The target is a DUF5666 domain-containing protein from Planctomycetia.

Target sequence: MLRRTFALAAVAALVFAFNPIQAEDTKPGTHEGKVVKAEAGKLTMTDKDGKHEHTHTIPASAKVTCDGKECKVEDLKPGSSVKVVTEKKEDKVMVVRVEAKKAD

Starting nanobody sequence: EVQLLESGGGEVQPGGSLRLSCAASGFPIDESSMSWYRQAPGKQREWVSTIFTSGMTNYAESVKGRFTISRDNAKNTLYLQMSSLRAEDTAVYYCARSVPRPYPDGDYSYEDVWGQGTLVTVKP

Predicted starting complex, target first:
Amino acid sequence: MLRRTFALAAVAALVFAFNPIQAEDTKPGTHEGKVVKAEAGKLTMTDKDGKHEHTHTIPASAKVTCDGKECKVEDLKPGSSVKVVTEKKEDKVMVVRVEAKKAD
Amino acid sequence: EVQLLESGGGEVQPGGSLRLSCAASGFPIDESSMSWYRQAPGKQREWVSTIFTSGMTNYAESVKGRFTISRDNAKNTLYLQMSSLRAEDTAVYYCARSVPRPYPDGDYSYEDVWGQGTLVTVKP
């Protein structure tokens, strides 16, 4: 009997305990590269030299554009040029803008 | 233990082909970015190619169109297919695993595991 009561409370606590932002950006500014993979809330892109990849968390508040027109981050195509702009907010570095262009 | 072991090096004539293998153990090869590097005698180690976690690939300009990086997840093995080989491709070739990192302000190594290397010699 006690096990099932604690299981309901534990499920709620597990949701609150999980924090995927252990790997937030430590360098505010502009990051340019190519899209490797894009999904809702996440963008993986190359560095400027195209040798390594980095994953950014994209909050719903971030402005995302494709060729100057509003688009969703999950619609970004692999190989597209992309610029990610971050700013320091409340002692955290957060993505505020994503600008994508068609791959040339 | 995480380990990488290259094989497939040897001597080849100009214009020839060679396939390098990098057997990985201790981790699934598709959960990391994997790269090939090379070091010619008297030169610094240089980047050759990367295959990213998604399967997207990229190449140094000097090898584009001649080299193909690939992986076989069932064999946990990375490959570099080299074609149209030239004397300047003579080098020790290394595979490396890269770990994700935040954007650094300085020079930090992304590669945390390296193989011992395999020698490729393209005859003059």

All structures and binding outcomes here are predictions, with no experimental measurements behind them.

## Mutant 1: M56→S

The starting nanobody is the template, the design against which a mutant is judged. Its CDR2 residue M56 (numbered sequentially along the chain) rests against target V36 and is replaced by serine. In this binder, M56→S is predicted to reduce binding sharply. No reliable complex emerges, and the template stays. Serine is probably too short and polar to cover the valine.

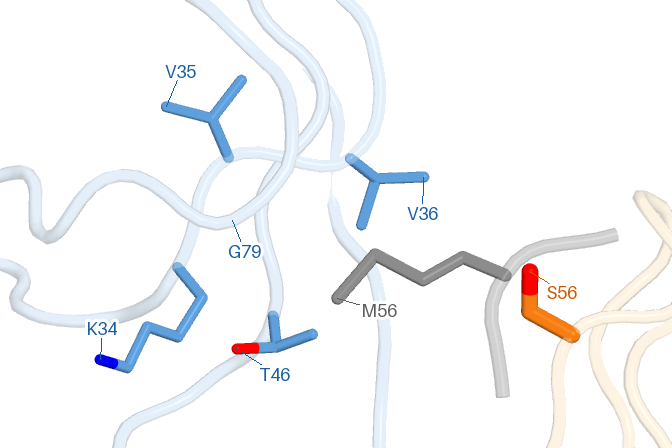
M56→S near target V35, V36 and T46, with the old side chain gray, the new one orange and target residues blue. Here and below, any dashes link polar atoms that lie close in one sampled model; some don't hold up in repeat predictions, and the text doesn't count them.

## Mutant 2: F52→K

Lysine replaces F52 of CDR2, which lies against target V36, T46 and E53 on strands and K51 and H52 in a loop. The predicted effect on binding is strongly negative. The mutant cannot be placed with confidence. A flexible, charged chain is likely a poor substitute for a broad ring, especially beside target K51.

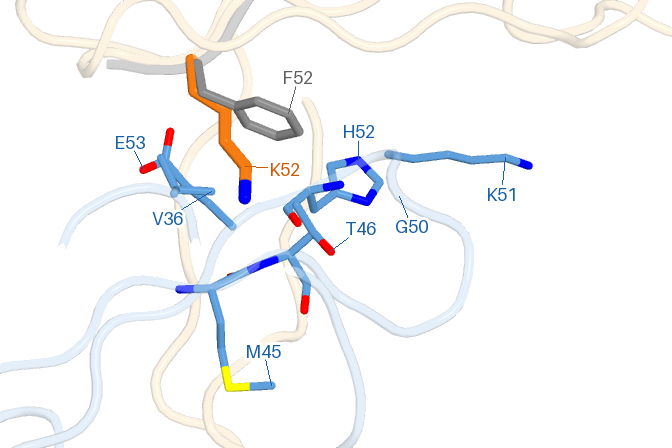
F52→K laid onto the template's pose, near target V36, T46 and K51.

## Mutant 3: F52→D

Aspartate now replaces the same ring between target V36 and K51. The computed verdict is that F52→D strongly destabilizes binding. Again there is no dependable pose. Since both charges fare badly, the likelier cause is the loss of a large nonpolar surface.

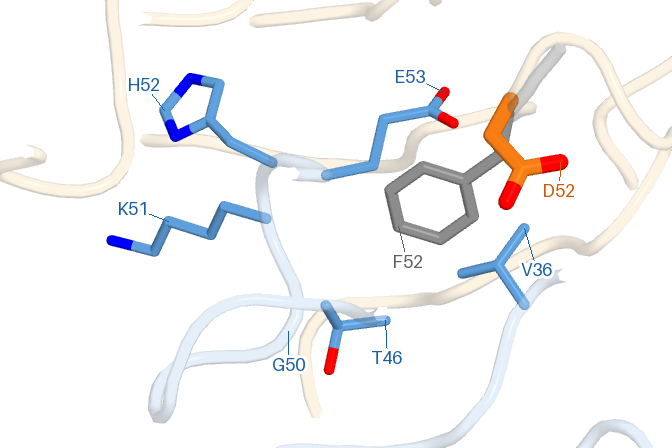
F52→D laid onto the template's pose, near target V36, K51 and E53.

## Mutant 4: S33→D/Y103→P

S33 in CDR1 hydrogen-bonds to target E53, while Y103 in CDR3 lies against target H31, H54 and H56. In this binder, S33→D/Y103→P leaves predicted binding about the same and is not kept.

The pose shifts, with D33 against the like-charged target E53 and P103 against target I21. Binder T53 loses its hydrogen bonds to target E53, while the backbone of binder G106 gains one to target H54. Gains and losses may roughly cancel.

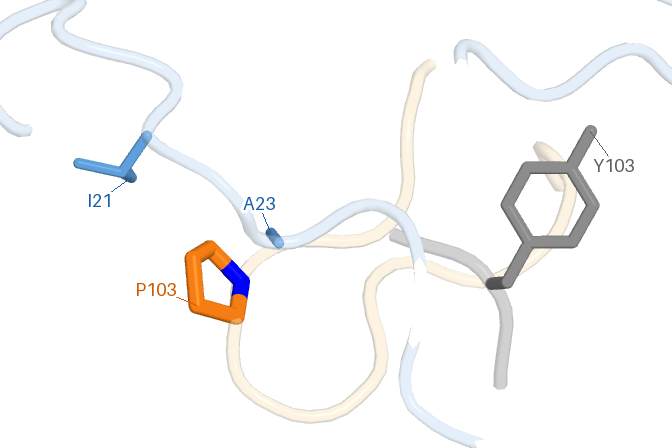
Y103→P near target I21 and A23, with the template laid onto the new pose.

## Mutant 5: F52→M/Y110→D

Binder F52 covers the patch around target V36 and T46. Y110 in CDR3 touches target H52 and H54 and hydrogen-bonds to the latter. The modelled effect of F52→M/Y110→D on binding is strongly negative. No credible complex results. Methionine may lack the flat shape this patch suits, though this mutant alone cannot separate the two replacements.

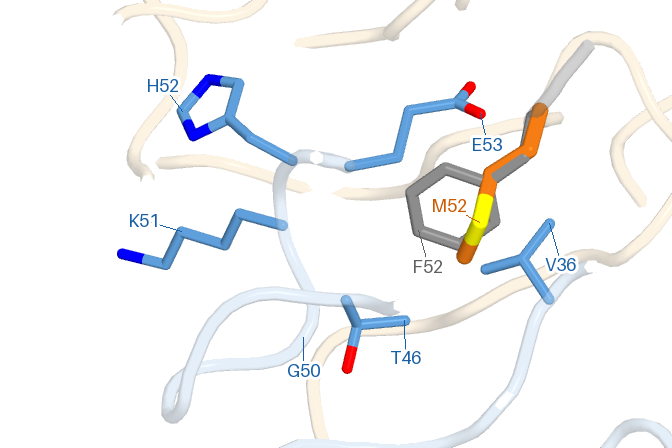
F52→M laid onto the template's pose, near target V36, T46 and H52.

## Mutant 6: F52→D/Y103→H/Y110→L

Three binder aromatics change: F52 beside target V36, Y103 beside target H31, H54 and H56, and Y110 beside target H52 and H54. The combination is predicted to be strongly destabilizing for binding. Its pose is uncertain. F52→D alone has a similar outcome, so little can be inferred about the other two.

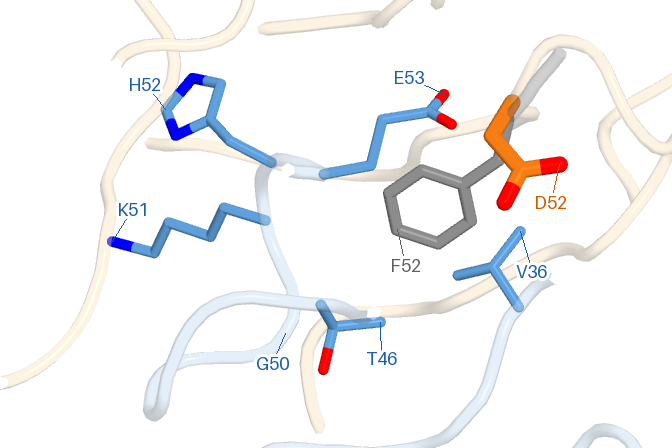
F52→D from the triple mutant laid onto the template's pose, near target V36, T46 and E53.

## Mutant 7: Y110→D

Binder Y110, which contacts target H52 and H54, is now replaced on its own. In this binder, Y110→D boosts predicted binding, and the mutant becomes the template.

D110 only grazes target H52, but the pose shifts so that binder Y108 meets target H54 and binder E111 settles against target H52. The gain may come from this rearrangement more than from the aspartate's own contact. It also points to F52→M as the likely liability in mutant 5.

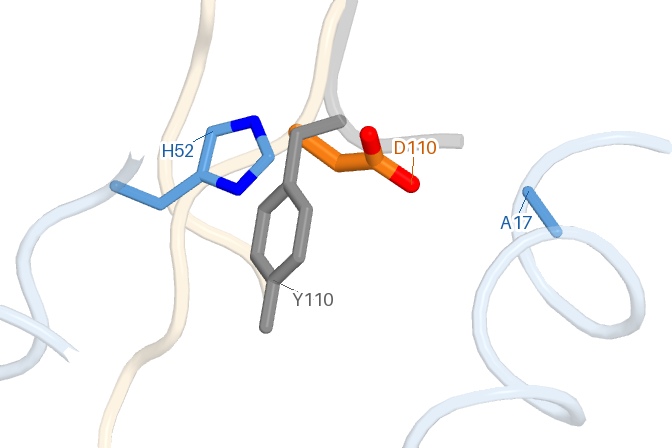
Y110→D near target A17 and H52, with the previous template laid onto the new pose.

## Mutant 8: S35→P/Y103→F/G106→N

In the new template, S35 of CDR1 and Y103 and G106 of CDR3 only brush target K51, I21 and T55, respectively. The expected effect of S35→P/Y103→F/G106→N on binding is roughly neutral, and the template stands.

In a shifted pose, F103 lies against target H31, H54 and H56, and its backbone hydrogen-bonds to target T26. P35 and N106 make little or no contact. The packing just gained by binder Y108 and E111 disappears, which may offset the new contacts.

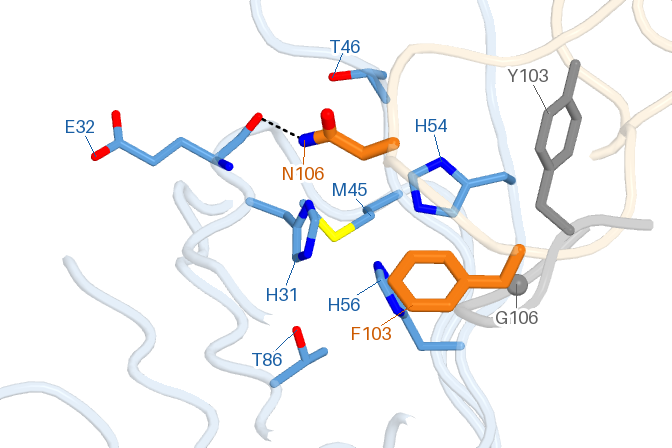
Y103→F/G106→N near target H31, H54 and H56.

## Mutant 9: S98→R

Arginine replaces S98 of CDR3, which lightly touches target H52. The predicted verdict is a large destabilization of binding. No trustworthy pose is found. A long, positive side chain may crowd the target loop or be repelled by its K51, so a light contact need not mean spare room.

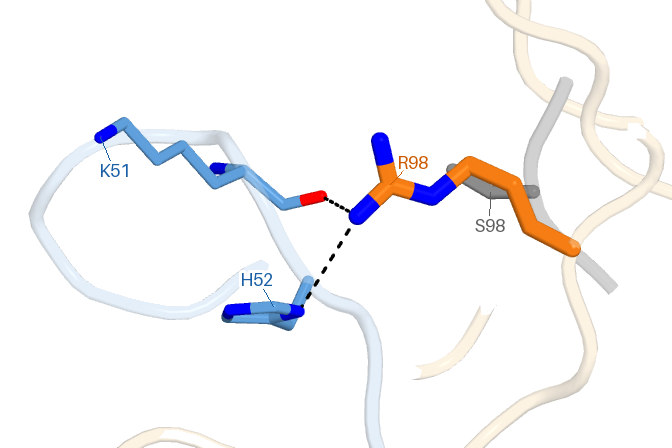
S98→R near target K51 and H52.

## Mutant 10: S109→T/D112→L

In CDR3, S109 shares a backbone-to-backbone hydrogen bond with target E53, and D112 has no consistent contact. In this binder, S109→T/D112→L is predicted to boost binding, and both replacements enter the template.

The pose moves, leaving T109 without a steady partner and L112 just reaching target H52. That histidine gains a hydrogen bond from binder S98 and packing from D110, while losing its contacts with binder E111. A better fit around it is plausible, but neither replacement can be credited alone.

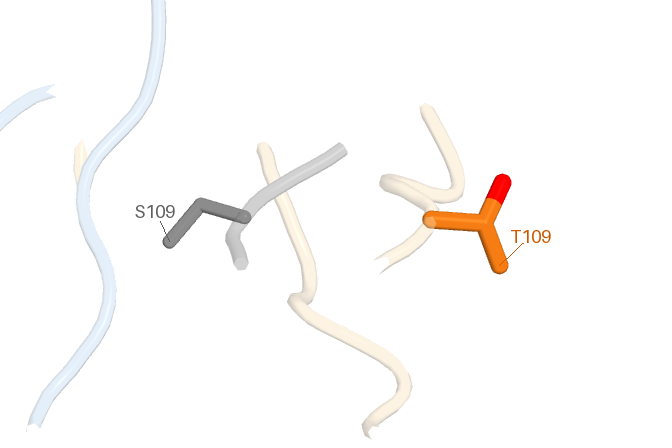
S109→T with the previous template laid onto the new pose and no target residue close enough to draw.

## Mutant 11: M56→F/Y108→W

Binder M56 covers target V36, while Y108 leans on target H54 and hydrogen-bonds to the backbone of target T55. The computed effect of M56→F/Y108→W on binding is strongly negative. The mutant has no reliable placement. Both side chains grow and the tyrosine hydroxyl is lost, so either replacement could spoil the fit.

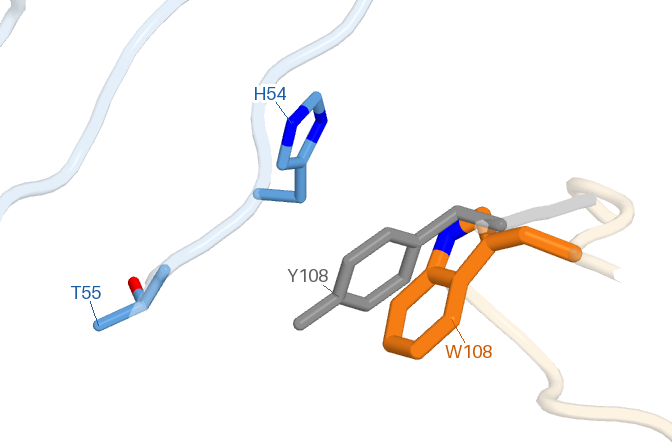
Y108→W laid onto the template's pose, near target H54 and T55.

## Mutant 12: T50→D

Aspartate replaces T50 of CDR2, which touches target K51 and hydrogen-bonds to its backbone. This replacement is predicted to be strongly destabilizing for binding. No convincing complex forms. Although a lysine is nearby, charged aspartate cannot donate a hydrogen bond as threonine can, and it may be costly to bury against the backbone.

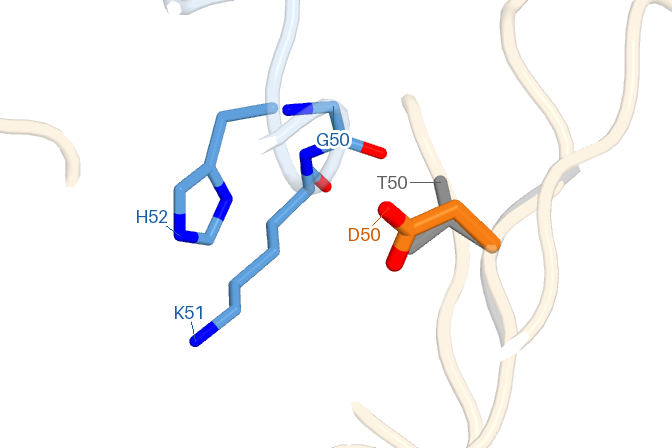
T50→D laid onto the template's pose, near target G50, K51 and H52.

## Mutant 13: F52→S/D105→V

Binder F52 still spans target V36, T46 and K51 through E53, whereas D105 in CDR3 scarcely reaches target V93. In this binder, F52→S/D105→V greatly reduces predicted binding. The pose is unresolved. Loss of the ring is the likelier cause, given the other mutants at position 52, though D105→V is not tested separately.

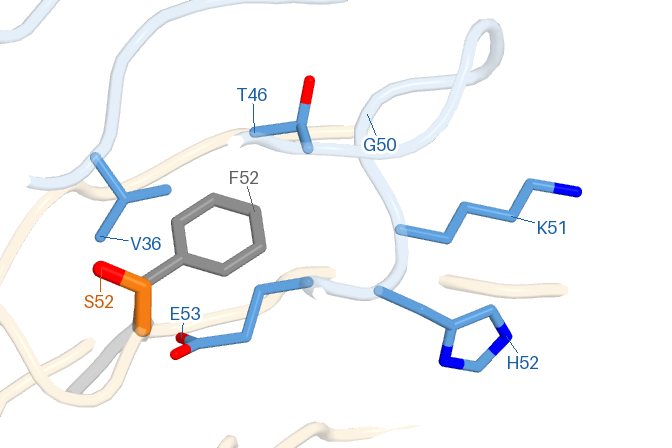
F52→S laid onto the template's pose, near target V36, T46 and K51.

## Mutant 14: S54→D/L112→R

S54 in CDR2 sits against target V36 and hydrogen-bonds to its backbone, and binder L112 skims target H52. The predicted effect of S54→D/L112→R on binding is strongly negative. There is no dependable structure to inspect. Aspartate could break the backbone bond, or arginine could be unwelcome beside the target loop carrying K51 and H52.

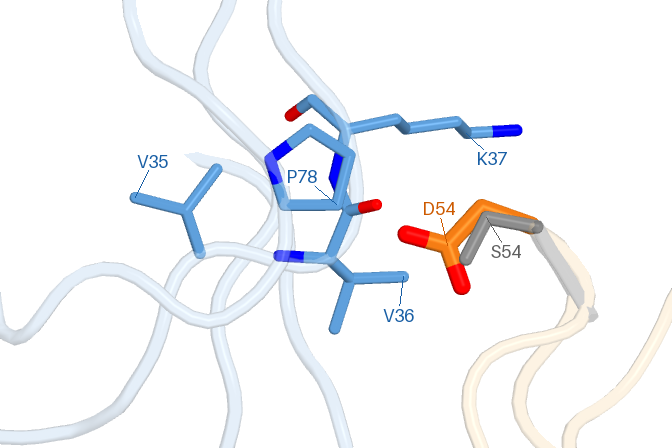
S54→D near target V35, V36, K37 and P78.

## Mutant 15: D105→F/D107→G/D110→Y

Three CDR3 aspartates change. D105 and D107 make glancing contact with target V93 and H31, respectively, and D110 rests on target H52 near the like-charged target D47. The computed verdict is that D105→F/D107→G/D110→Y stabilizes binding, and this mutant becomes the template.

F105 meets target P28, and its backbone hydrogen-bonds to target H31 and T86. G107 remains marginal. Y110 lies against target D47 and H52 and hydrogen-bonds to target H54. Added packing and relief of charge repulsion may both help. Since removing Y110 is favorable in mutant 7, either its value depends on the surrounding loop or the other replacements supply the gain.

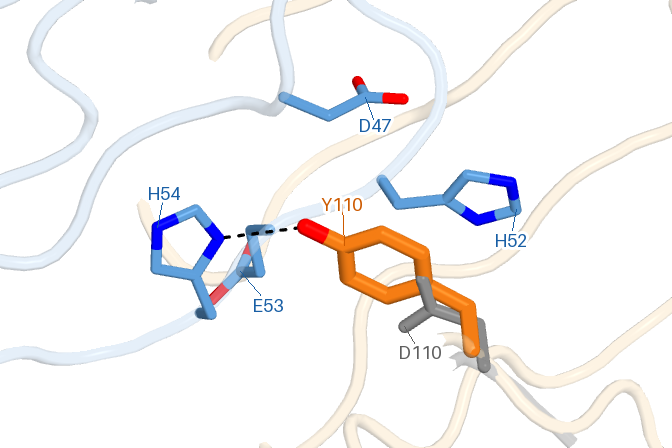
D110→Y near target D47, H52 and H54.

## Mutant 16: P100→N

Asparagine replaces P100 of CDR3, which rests against target H54. In this binder, P100→N is expected to reduce binding and is not kept.

N100 hydrogen-bonds to the backbone of target E53, and in the shifted pose binder Y108 bonds to target H54 instead of T55. Binder Y110 reaches target Q22, but F105 loses its bonds to target H31 and T86. Proline's rigidity probably holds the loop in a shape worth more than the new contacts.

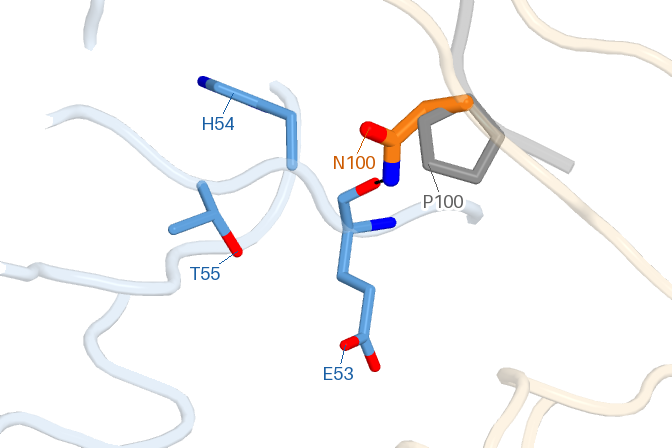
P100→N near target E53, H54 and T55, with the template laid onto the new pose.

## Mutant 17: T53→M/S54→T/Y110→H

In CDR2, T53 hydrogen-bonds to target E53 through both side chain and backbone, and S54 bonds to the backbone of target V36. Binder Y110 contacts target D47, H52 and H54. The modelled effect of T53→M/S54→T/Y110→H on binding is strongly negative.

M53 touches target T44 and E53 and keeps the backbone bond, T54 touches target V36 and K37, and H110 retains only target H52. Binder S33 gains a backbone bond to target E53, but binder M56 and P100 lose their packing. Hydrogen bonds vanish at each replaced position, which likely contributes, though the blame cannot be divided.

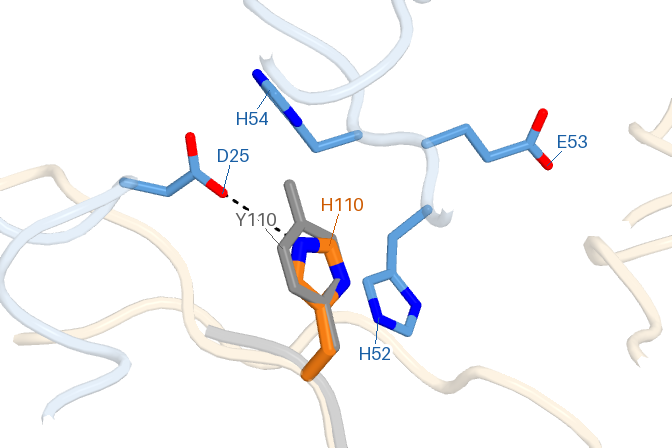
Y110→H near target H52, E53 and H54, with the template laid onto the new pose.

## The resulting design

The best design is mutant 15, predicted to bind far better than the start and modelled with a confident interface. It carries D105→F/D107→G/S109→T/D112→L, with position 110 back at its original tyrosine.

Final sequence: EVQLLESGGGEVQPGGSLRLSCAASGFPIDESSMSWYRQAPGKQREWVSTIFTSGMTNYAESVKGRFTISRDNAKNTLYLQMSSLRAEDTAVYYCARSVPRPYPFGGYTYELVWGQGTLVTVKP

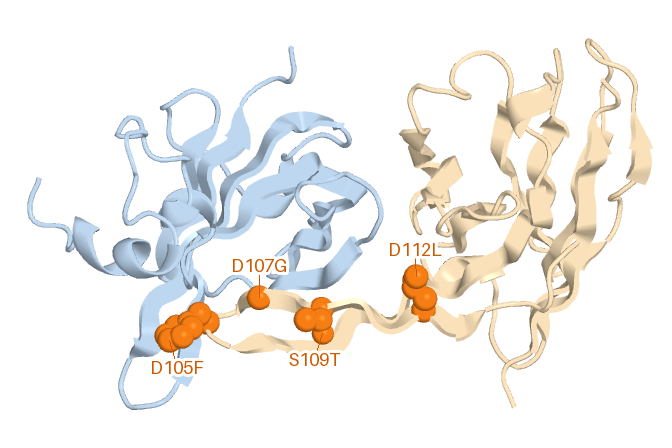
The final complex, with the target pale blue, the binder pale orange and side chains that differ from the start as orange spheres.

## What this target wants from a binder

The predictions favor keeping CDR2 intact. That means phenylalanine at 52 across target V36, T46 and G50 through E53, and flexible, nonpolar methionine at 56 beside target V36. Small hydroxyl side chains suit binder positions 50, 53 and 54, where they hydrogen-bond to target K51, E53 and V36, respectively. Binder W47 and N58 also hold the target's G50–K51 loop, but no mutant tests them.

CDR3 is more adaptable, and every predicted gain arises there. The favored arrangement has small, polar S98 and nonpolar L112 at target H52, rigid P100 and aromatic Y108 at target H54, and F105 at target P28. Binder Y110 bridges both histidines, although its benefit is uncertain. Several of these residues are tested only in combination, so they are best carried together.

The predictions argue against charge at binder positions 50 and 52, arginine at 98, serine at 56 and asparagine at 100. With less certainty, they also disfavor extra bulk at 53, 54, 56 and 108, and aspartate at 54 paired with arginine at 112. Because CDR3 replacements often move the pose, each is best judged by what the whole interface gains and loses.